The surface this nanobody covered on its target, a bacterial DinB-like domain-containing protein, was mostly helical. It combined a patch of aromatic and aliphatic side chains with several acidic residues, and it took in both ends of the target chain.

Target sequence: MKIPAIKKLVETQSIEALREAEEQLINEETPSFEIEGADEGEQLTHVFGAIWILNHMGDHNVDFKTALREFTQKVRISIN

Starting nanobody: QVQLQESGGGLVQPGGSLRLSCAASGFTLSDYFSYWVRQAPEKGLEWVSTIISYGGETYYKESVKGRFTVSRDNAKNTLYLQMNSLKPEDAAQYYCATTRISEDDEDDTYRGQGTQVTVSS

All structures and binding effects here were computed rather than measured, so they may be mistaken. Residues are numbered sequentially along each chain, without an antibody numbering scheme. Each round made one or two substitutions in the parent, meaning the best design up to that point, and was compared with it.

Round 1 tried I101T in CDR3, and the predicted effect was negative. The binder's Ile101 had rested against target Met1, Ile3, Phe71 and Thr72, a largely hydrophobic cluster where the N-terminus met a helix. With threonine, the complex could not be modelled reliably. A smaller, more polar side chain probably suited that cluster less well.

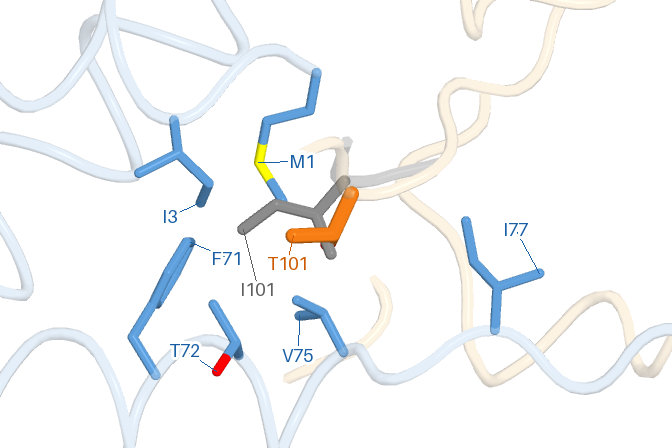
I101T beside target Met1, Ile3, Phe71 and Thr72, with the old side chain gray, the new one orange and target residues blue. Only one of the repeated predictions is pictured each time, with dashes for its possible hydrogen bonds; the text follows the consensus of the predictions, so the two can differ.

With T99F in round 2, the modelled interface deteriorated sharply. Thr99 of CDR3 had hydrogen-bonded to the backbone of target Met1 and touched both that residue and Thr45. The variant had no dependable binding geometry to inspect, but phenylalanine cannot make that side-chain hydrogen bond, and its ring may have been too large for the space.

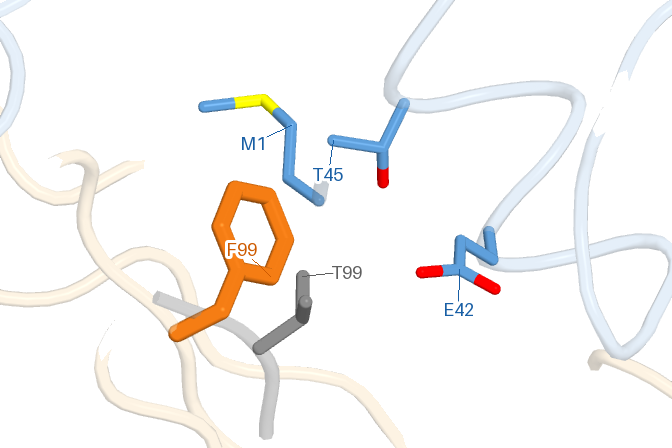
T99F with target Met1, Glu42 and Thr45.

Round 3 combined D31S+T99R, giving what was expected to be a weaker binder. In the parent, Asp31 of CDR1 only grazed target Val75, Arg76 and Ile77. The variant's placement was uncertain, and the two effects could not be separated. One plausible problem was fitting a long, charged arginine where the binder's compact Thr99 had met the target's N-terminus.

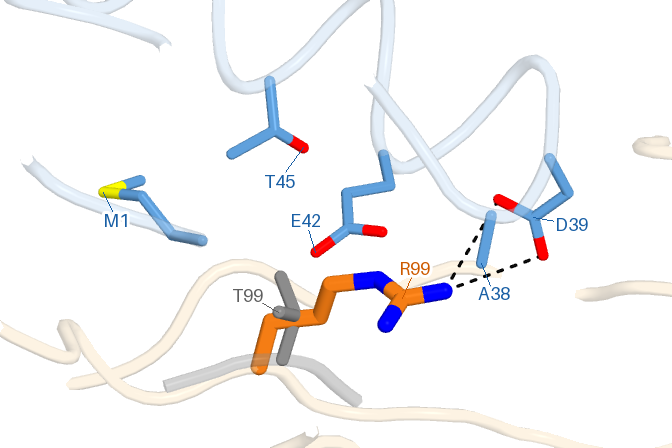
T99R among target Met1, Asp39, Glu42 and Thr45.

In round 4, D31G was made alone, and the modelled interface improved. Where the aspartate had brushed target Val75, Arg76 and Ile77, glycine kept only a faint contact with Val75. Elsewhere, binder Asp108 stopped packing against target Lys2. These contacts did not explain the gain, although glycine may have relaxed CDR1 or removed a poorly accommodated charge. The D31G variant became the parent.

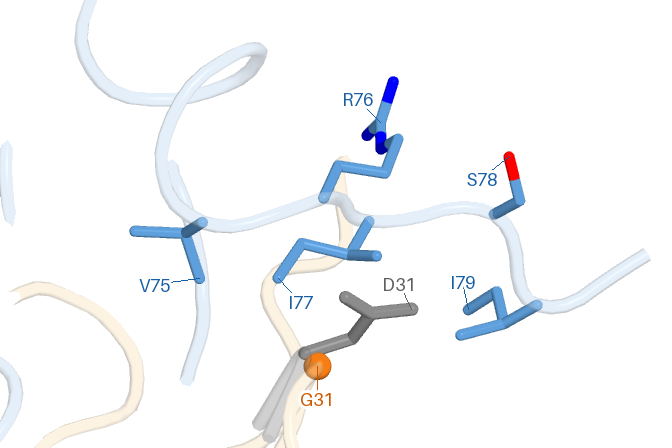
D31G alongside the target stretch from Val75 to Ile79.

Round 5 introduced Y35R+E106W, and the predicted effect was strongly negative. Tyr35 of CDR1 had hydrogen-bonded to target Asp39 while lying against Asp39 and Gly41. Arginine instead formed a salt bridge with that aspartate and touched target Gly41 and Glu42. In CDR3, Trp106 replaced a backbone hydrogen bond to target Lys2 with packing against Met1 and Lys2.

The nanobody also shifted. Its Ser63 gained a backbone hydrogen bond to target Glu28, but its Trp47 lost one to target Glu40, and its Tyr54 and Thr99 came away from target Val75 and Thr45, respectively. The new salt bridge apparently could not make up for the disturbed fit.

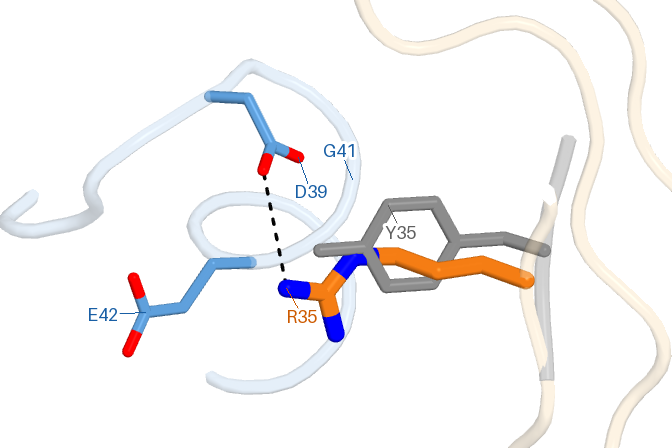
Y35R with target Asp39, Gly41 and Glu42.

The I52L variant of round 6 was expected to be a weaker binder. Both isoleucine and leucine at this CDR2 position leaned on target Phe48, and binder Asp108 regained its packing against target Lys2, so the contacts offered no clear cause. Isoleucine branches closer to the backbone, which may have given a better fit beside the ring.

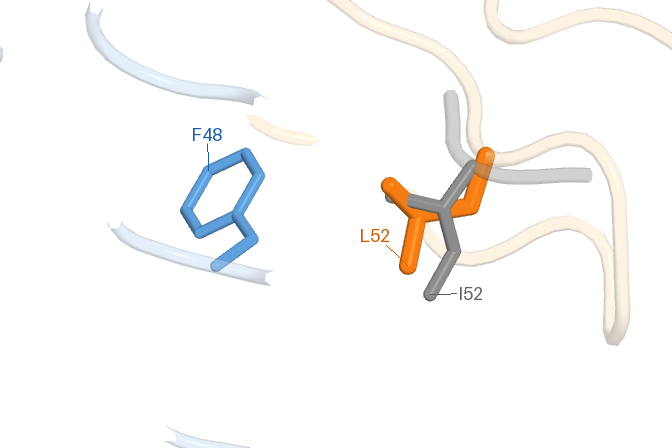
I52L next to target Phe48.

Round 7 paired Y59F+D104G, with a positive predicted effect. Position 59 in CDR2 stayed against target Phe48 without its hydroxyl. Asp104 of CDR3 had made no lasting contact, whereas glycine lightly touched target Lys2 and Pro4, and binder Asp108 packed against Lys2 again. Glycine may have helped the loop settle near the target's N-terminus, but neither substitution was tested alone. Both were carried forward with D31G.

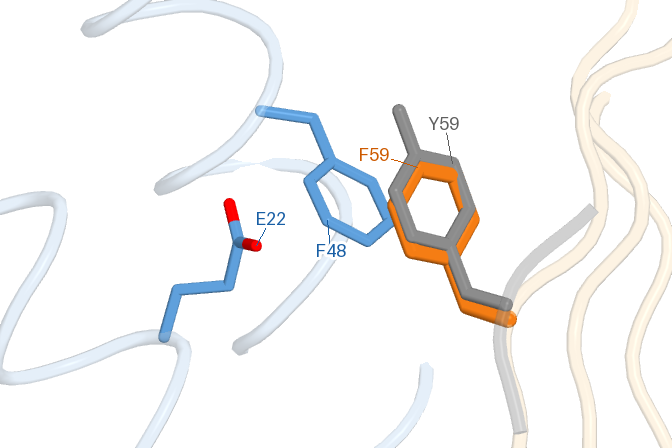
Y59F with target Glu22 and Phe48.

Y32L+F33V followed in round 8, and the modelled interface deteriorated. Phe33 of CDR1 had spanned target Met1, Thr45 and Val75, of which valine reached only Met1. The neighboring Leu32 just skimmed target Val75, where tyrosine had had no stable partner. Binder Thr50 picked up target Phe48, and binder Asp108 gained a hydrogen bond to the Met1 backbone, but these additions probably did not replace the reach of the aromatic ring at position 33.

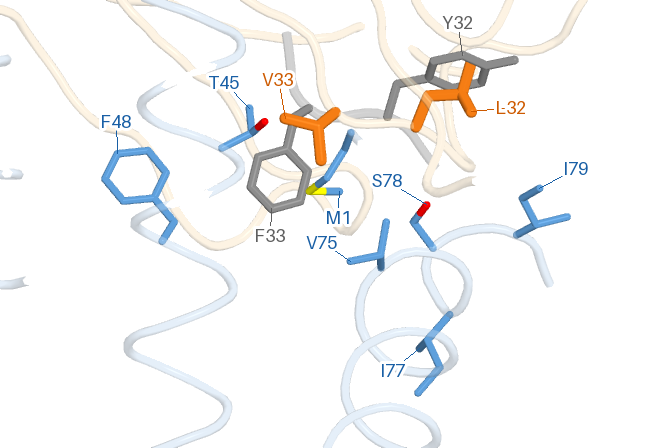
Y32L+F33V near target Met1, Thr45, Phe48 and Val75.

Round 9 tested F27L+S102Y, which was expected to be a much weaker binder. Phe27 of CDR1 had no persistent contact with the target, while Ser102 of CDR3 made backbone-to-backbone hydrogen bonds with target Met1 and Ile3. No trustworthy arrangement emerged for the variant. Tyrosine might have crowded that backbone pairing, or leucine might have altered the internal support of CDR1.

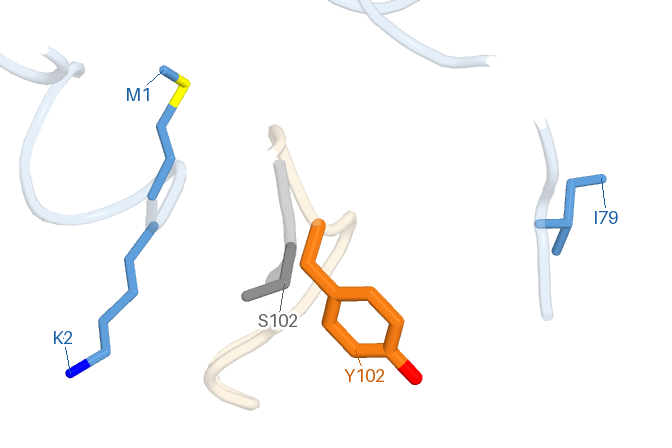
S102Y with target Met1, Lys2 and Ile79.

For S102M alone, in round 10, the predicted effect was strongly negative. The backbone hydrogen bonds to target Met1 and Ile3 survived, and binder Thr50 gained contact with target Phe48. However, the binder's Tyr54 and Asp108 lost their packing against target Phe71 and Lys2, respectively. This suggested that a side chain can affect how the whole binder sits even when its residue binds through the backbone.

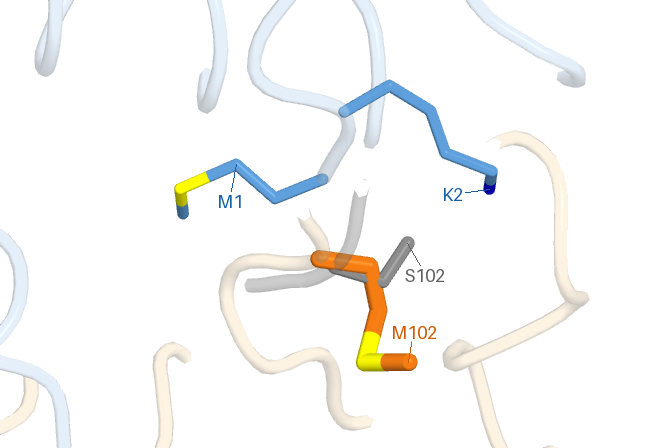
S102M beside target Met1 and Lys2.

In round 11, S102G+D108S made the modelled interface deteriorate severely. Asp108 of CDR3 had packed against target Lys2 and formed a salt bridge with it, despite lying near the like-charged target Glu42. The variant could not be placed with any certainty. Serine removed the charge needed for that bridge, and glycine may have loosened the segment paired with the target's N-terminus, so either could have contributed.

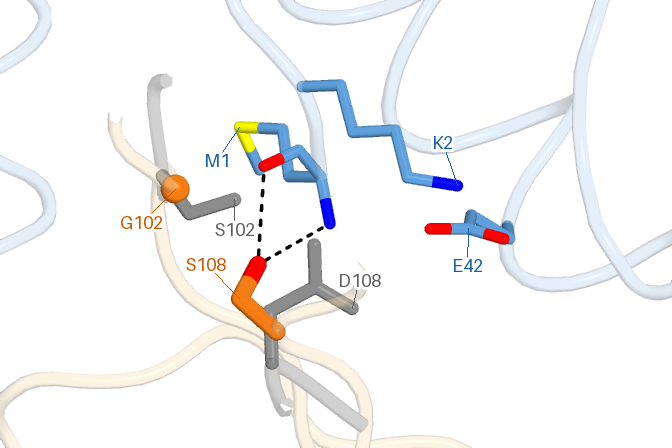
S102G+D108S with target Met1, Lys2 and Glu42.

Round 12 reversed a charge with D108K, and the predicted effect was negative. Lysine gave up the salt bridge to target Lys2 and found no steady partner, not even the nearby target Glu42, which now had binder Asp107 close to it. Target Phe71 lost binder Ile101 and gained binder Phe33, while binder Thr50 reached target Phe48. The aspartate's attraction to Lys2 seemed to be worth more than any repulsion from Glu42.

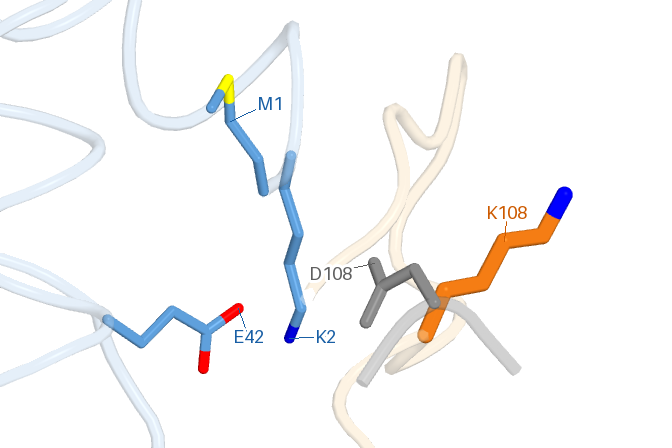
D108K near target Met1, Lys2 and Glu42.

T99L, in round 13, was expected to give a weaker binder. Leucine touched target Met1 and Glu42 as well as Thr45, but it could not keep threonine's hydrogen bond to the Met1 backbone. Binder Asp108 gained a bond to that backbone and binder Phe33 reached target Phe71, while binder Tyr54 lost target Val75. Together with the phenylalanine and arginine variants, this pointed to a preference for a small hydrogen-bonding residue at binder position 99.

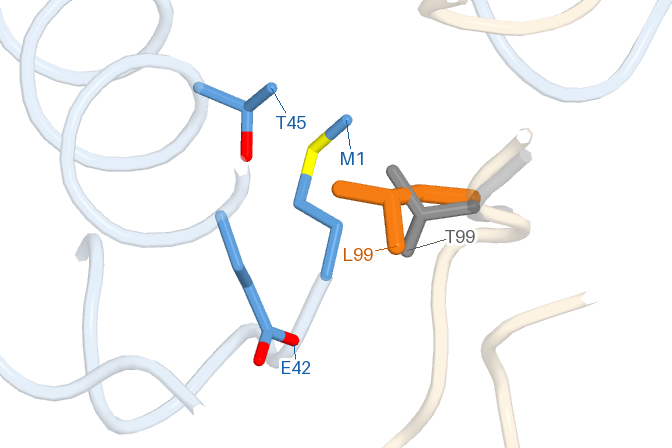
T99L with target Met1, Glu42 and Thr45.

Round 14 brought Y32R+F59Y, and the modelled interface improved. The restored Tyr59 lay against target Phe48 just as phenylalanine had, and binder position 32 had no consistent target contact before or after. The contacts therefore left the gain unexplained. An effect of arginine on CDR1 shape or on longer-range electrostatics was possible, but it could not be separated from the returning hydroxyl. This variant, still carrying D31G and D104G, became the parent.

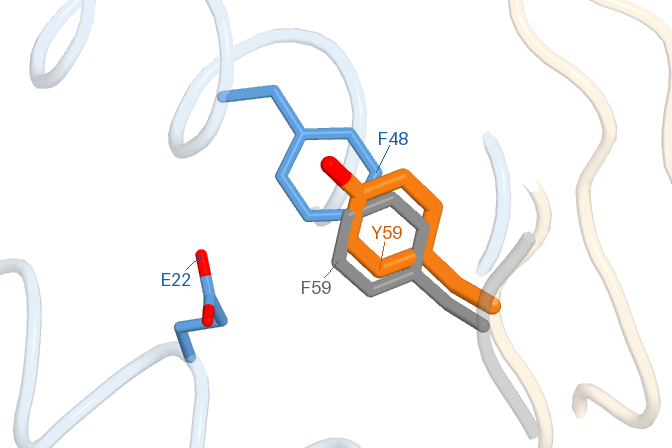
F59Y beside target Glu22 and Phe48.

The predicted effect of F33L+Y35Q in round 15 was large and negative. The parent's Phe33 had covered target Met1, Thr45 and Val75, and its Tyr35 had lain over target Asp39 and Gly41 with a hydrogen bond to the aspartate. Without these two rings, no convincing complex was obtained. Leucine is still hydrophobic and glutamine can still hydrogen-bond, so the missing ingredient may have been aromatic size and rigidity at one or both sites.

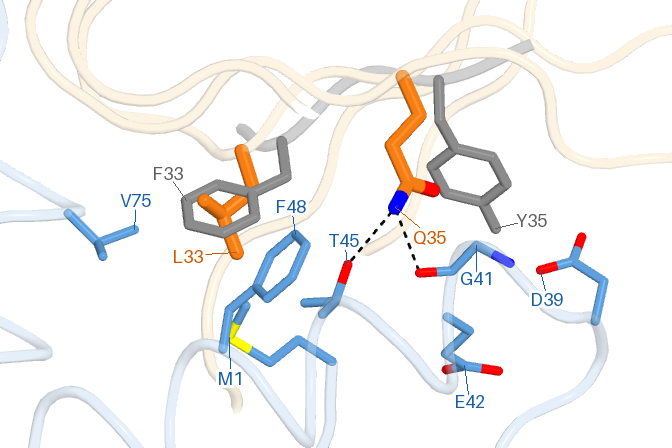
F33L+Y35Q among target Met1, Asp39, Gly41, Thr45 and Val75.

Round 16 made Y54W+I101K, expected to be a far weaker binder. In CDR2, tryptophan kept tyrosine's contacts with target Phe71 and Lys74 and exchanged Val75 for Trp52. The parent's Ile101 had nestled among target Met1, Ile3, Phe71, Thr72, Val75 and Arg76. Lysine lost all of that packing and put its positive charge near Arg76.

Hydrogen bonds also disappeared between binder Ser53 and the target Val75 backbone, binder Asn74 and target Ser78, and binder Thr99 and the target Met1 backbone. A charge at a hydrophobic anchor was the likelier cause, though the tryptophan may have contributed.

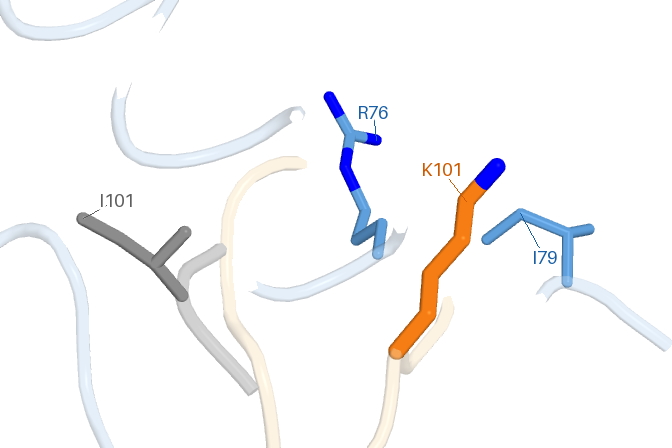
I101K near target Arg76 and Ile79, with the old binder laid onto the new pose.

With G55H+I101L in round 17, the modelled interface deteriorated markedly. Gly55 of CDR2 had scarcely reached target Ile79, and histidine added a hydrogen bond to target Lys74. Leucine retained target Met1, Ile3, Phe71 and Thr72 but lost Val75 and Arg76, and the bond from binder Asn74 to target Ser78 was absent. The cluster may have needed isoleucine's particular shape, or the CDR2 turn may have needed glycine's flexibility.

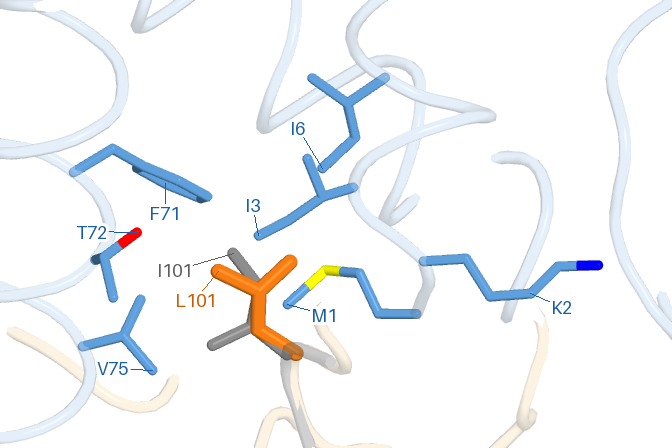
I101L with target Met1, Ile3, Phe71, Thr72 and Val75.

Round 18 tried Y54I+Y59V, and the predicted effect was strongly negative. Ile54 kept the contacts with target Phe71, Lys74 and Val75 and added Trp52, while Val59 kept target Phe48 and added Ile26. Binder Phe33 also gained target Phe71, although binder Asn74 lost its bond to target Ser78. The contacts alone did not account for so large a drop. Short branched side chains can touch the same neighbors as a ring while covering less surface, which may have happened here.

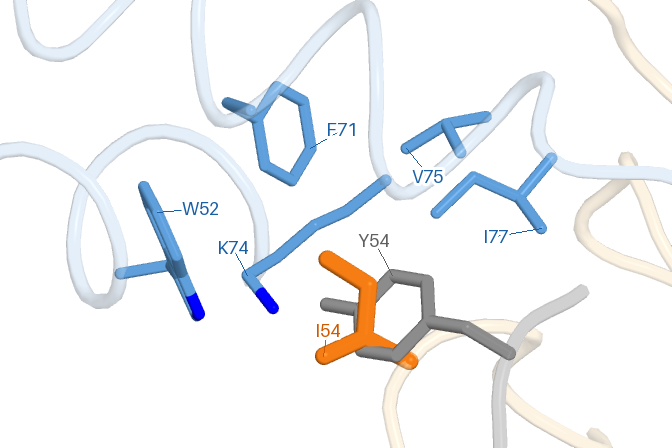
Y54I among target Trp52, Phe71, Lys74 and Val75.

Y54F, in round 19, left predicted binding essentially unchanged. Phenylalanine held on to target Phe71, Lys74 and Val75 and added Trp52, and binder Ile101 gained a backbone hydrogen bond to target Arg76. The tyrosine hydroxyl thus looked dispensable. The bond between binder Asn74 and target Ser78 was lost here too, so its loss alone was unlikely to explain the preceding large drops. The parent was retained.

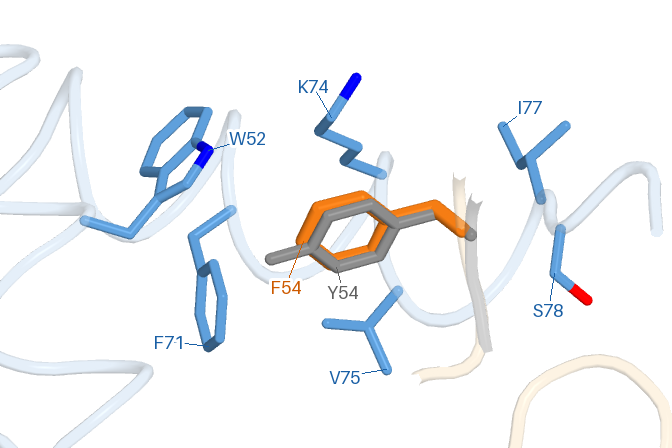
Y54F with target Trp52, Phe71, Lys74, Val75 and Ser78.

The best design overall was the one from round 14, which differed from the start by D31G+Y32R+D104G. It was expected to be a much stronger binder than the starting nanobody, and its interface was modelled with confidence.

Final nanobody: QVQLQESGGGLVQPGGSLRLSCAASGFTLSGRFSYWVRQAPEKGLEWVSTIISYGGETYYKESVKGRFTVSRDNAKNTLYLQMNSLKPEDAAQYYCATTRISEGDEDDTYRGQGTQVTVSS

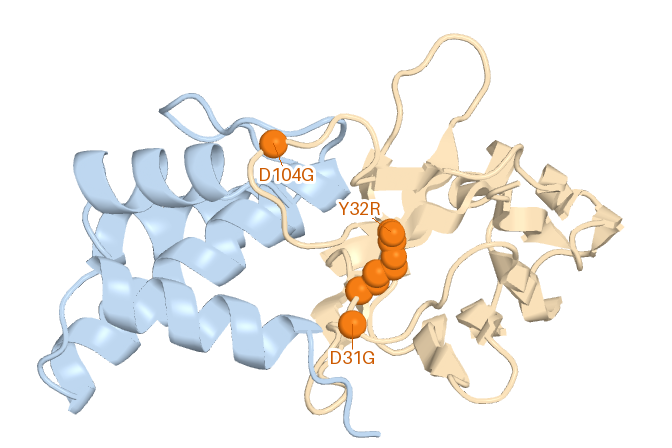
The whole final complex, with the target pale blue, the binder pale orange and the side chains that differ from the start as orange spheres.

For this target, the predictions favored a CDR3 fitted closely to the N-terminus. That meant binder Arg100 and Ser102 pairing with the target backbone, serine kept at 102, and a small hydrogen-bonding threonine at 99. They also favored isoleucine at binder position 101 for the hydrophobic cluster around target Met1, Ile3 and Phe71, and an acidic residue at 108 facing target Lys2.

Around that loop, the preferred designs kept aromatic side chains: Phe33 over target Met1, Thr45 and Val75, Tyr35 at target Asp39, and either tyrosine or phenylalanine at binder positions 54 and 59. Much of this evidence came from paired substitutions, so the individual requirements were less certain. Isoleucine was preferred to leucine at binder position 52. The framework's Trp47, Lys61 and Glu62 also contacted the target, around Ile26, Glu28 and Glu40, but were never varied.

The predicted gains came in rounds that changed the margins of the interface, leaving glycine at binder positions 31 and 104 and arginine at 32. The predictions argued against bulk at 99 or 102, polarity or charge at 101, a positive charge at 108, and replacing the contacting aromatic rings with nonaromatic side chains, even when the replacement offered a new salt bridge or touched more of the target.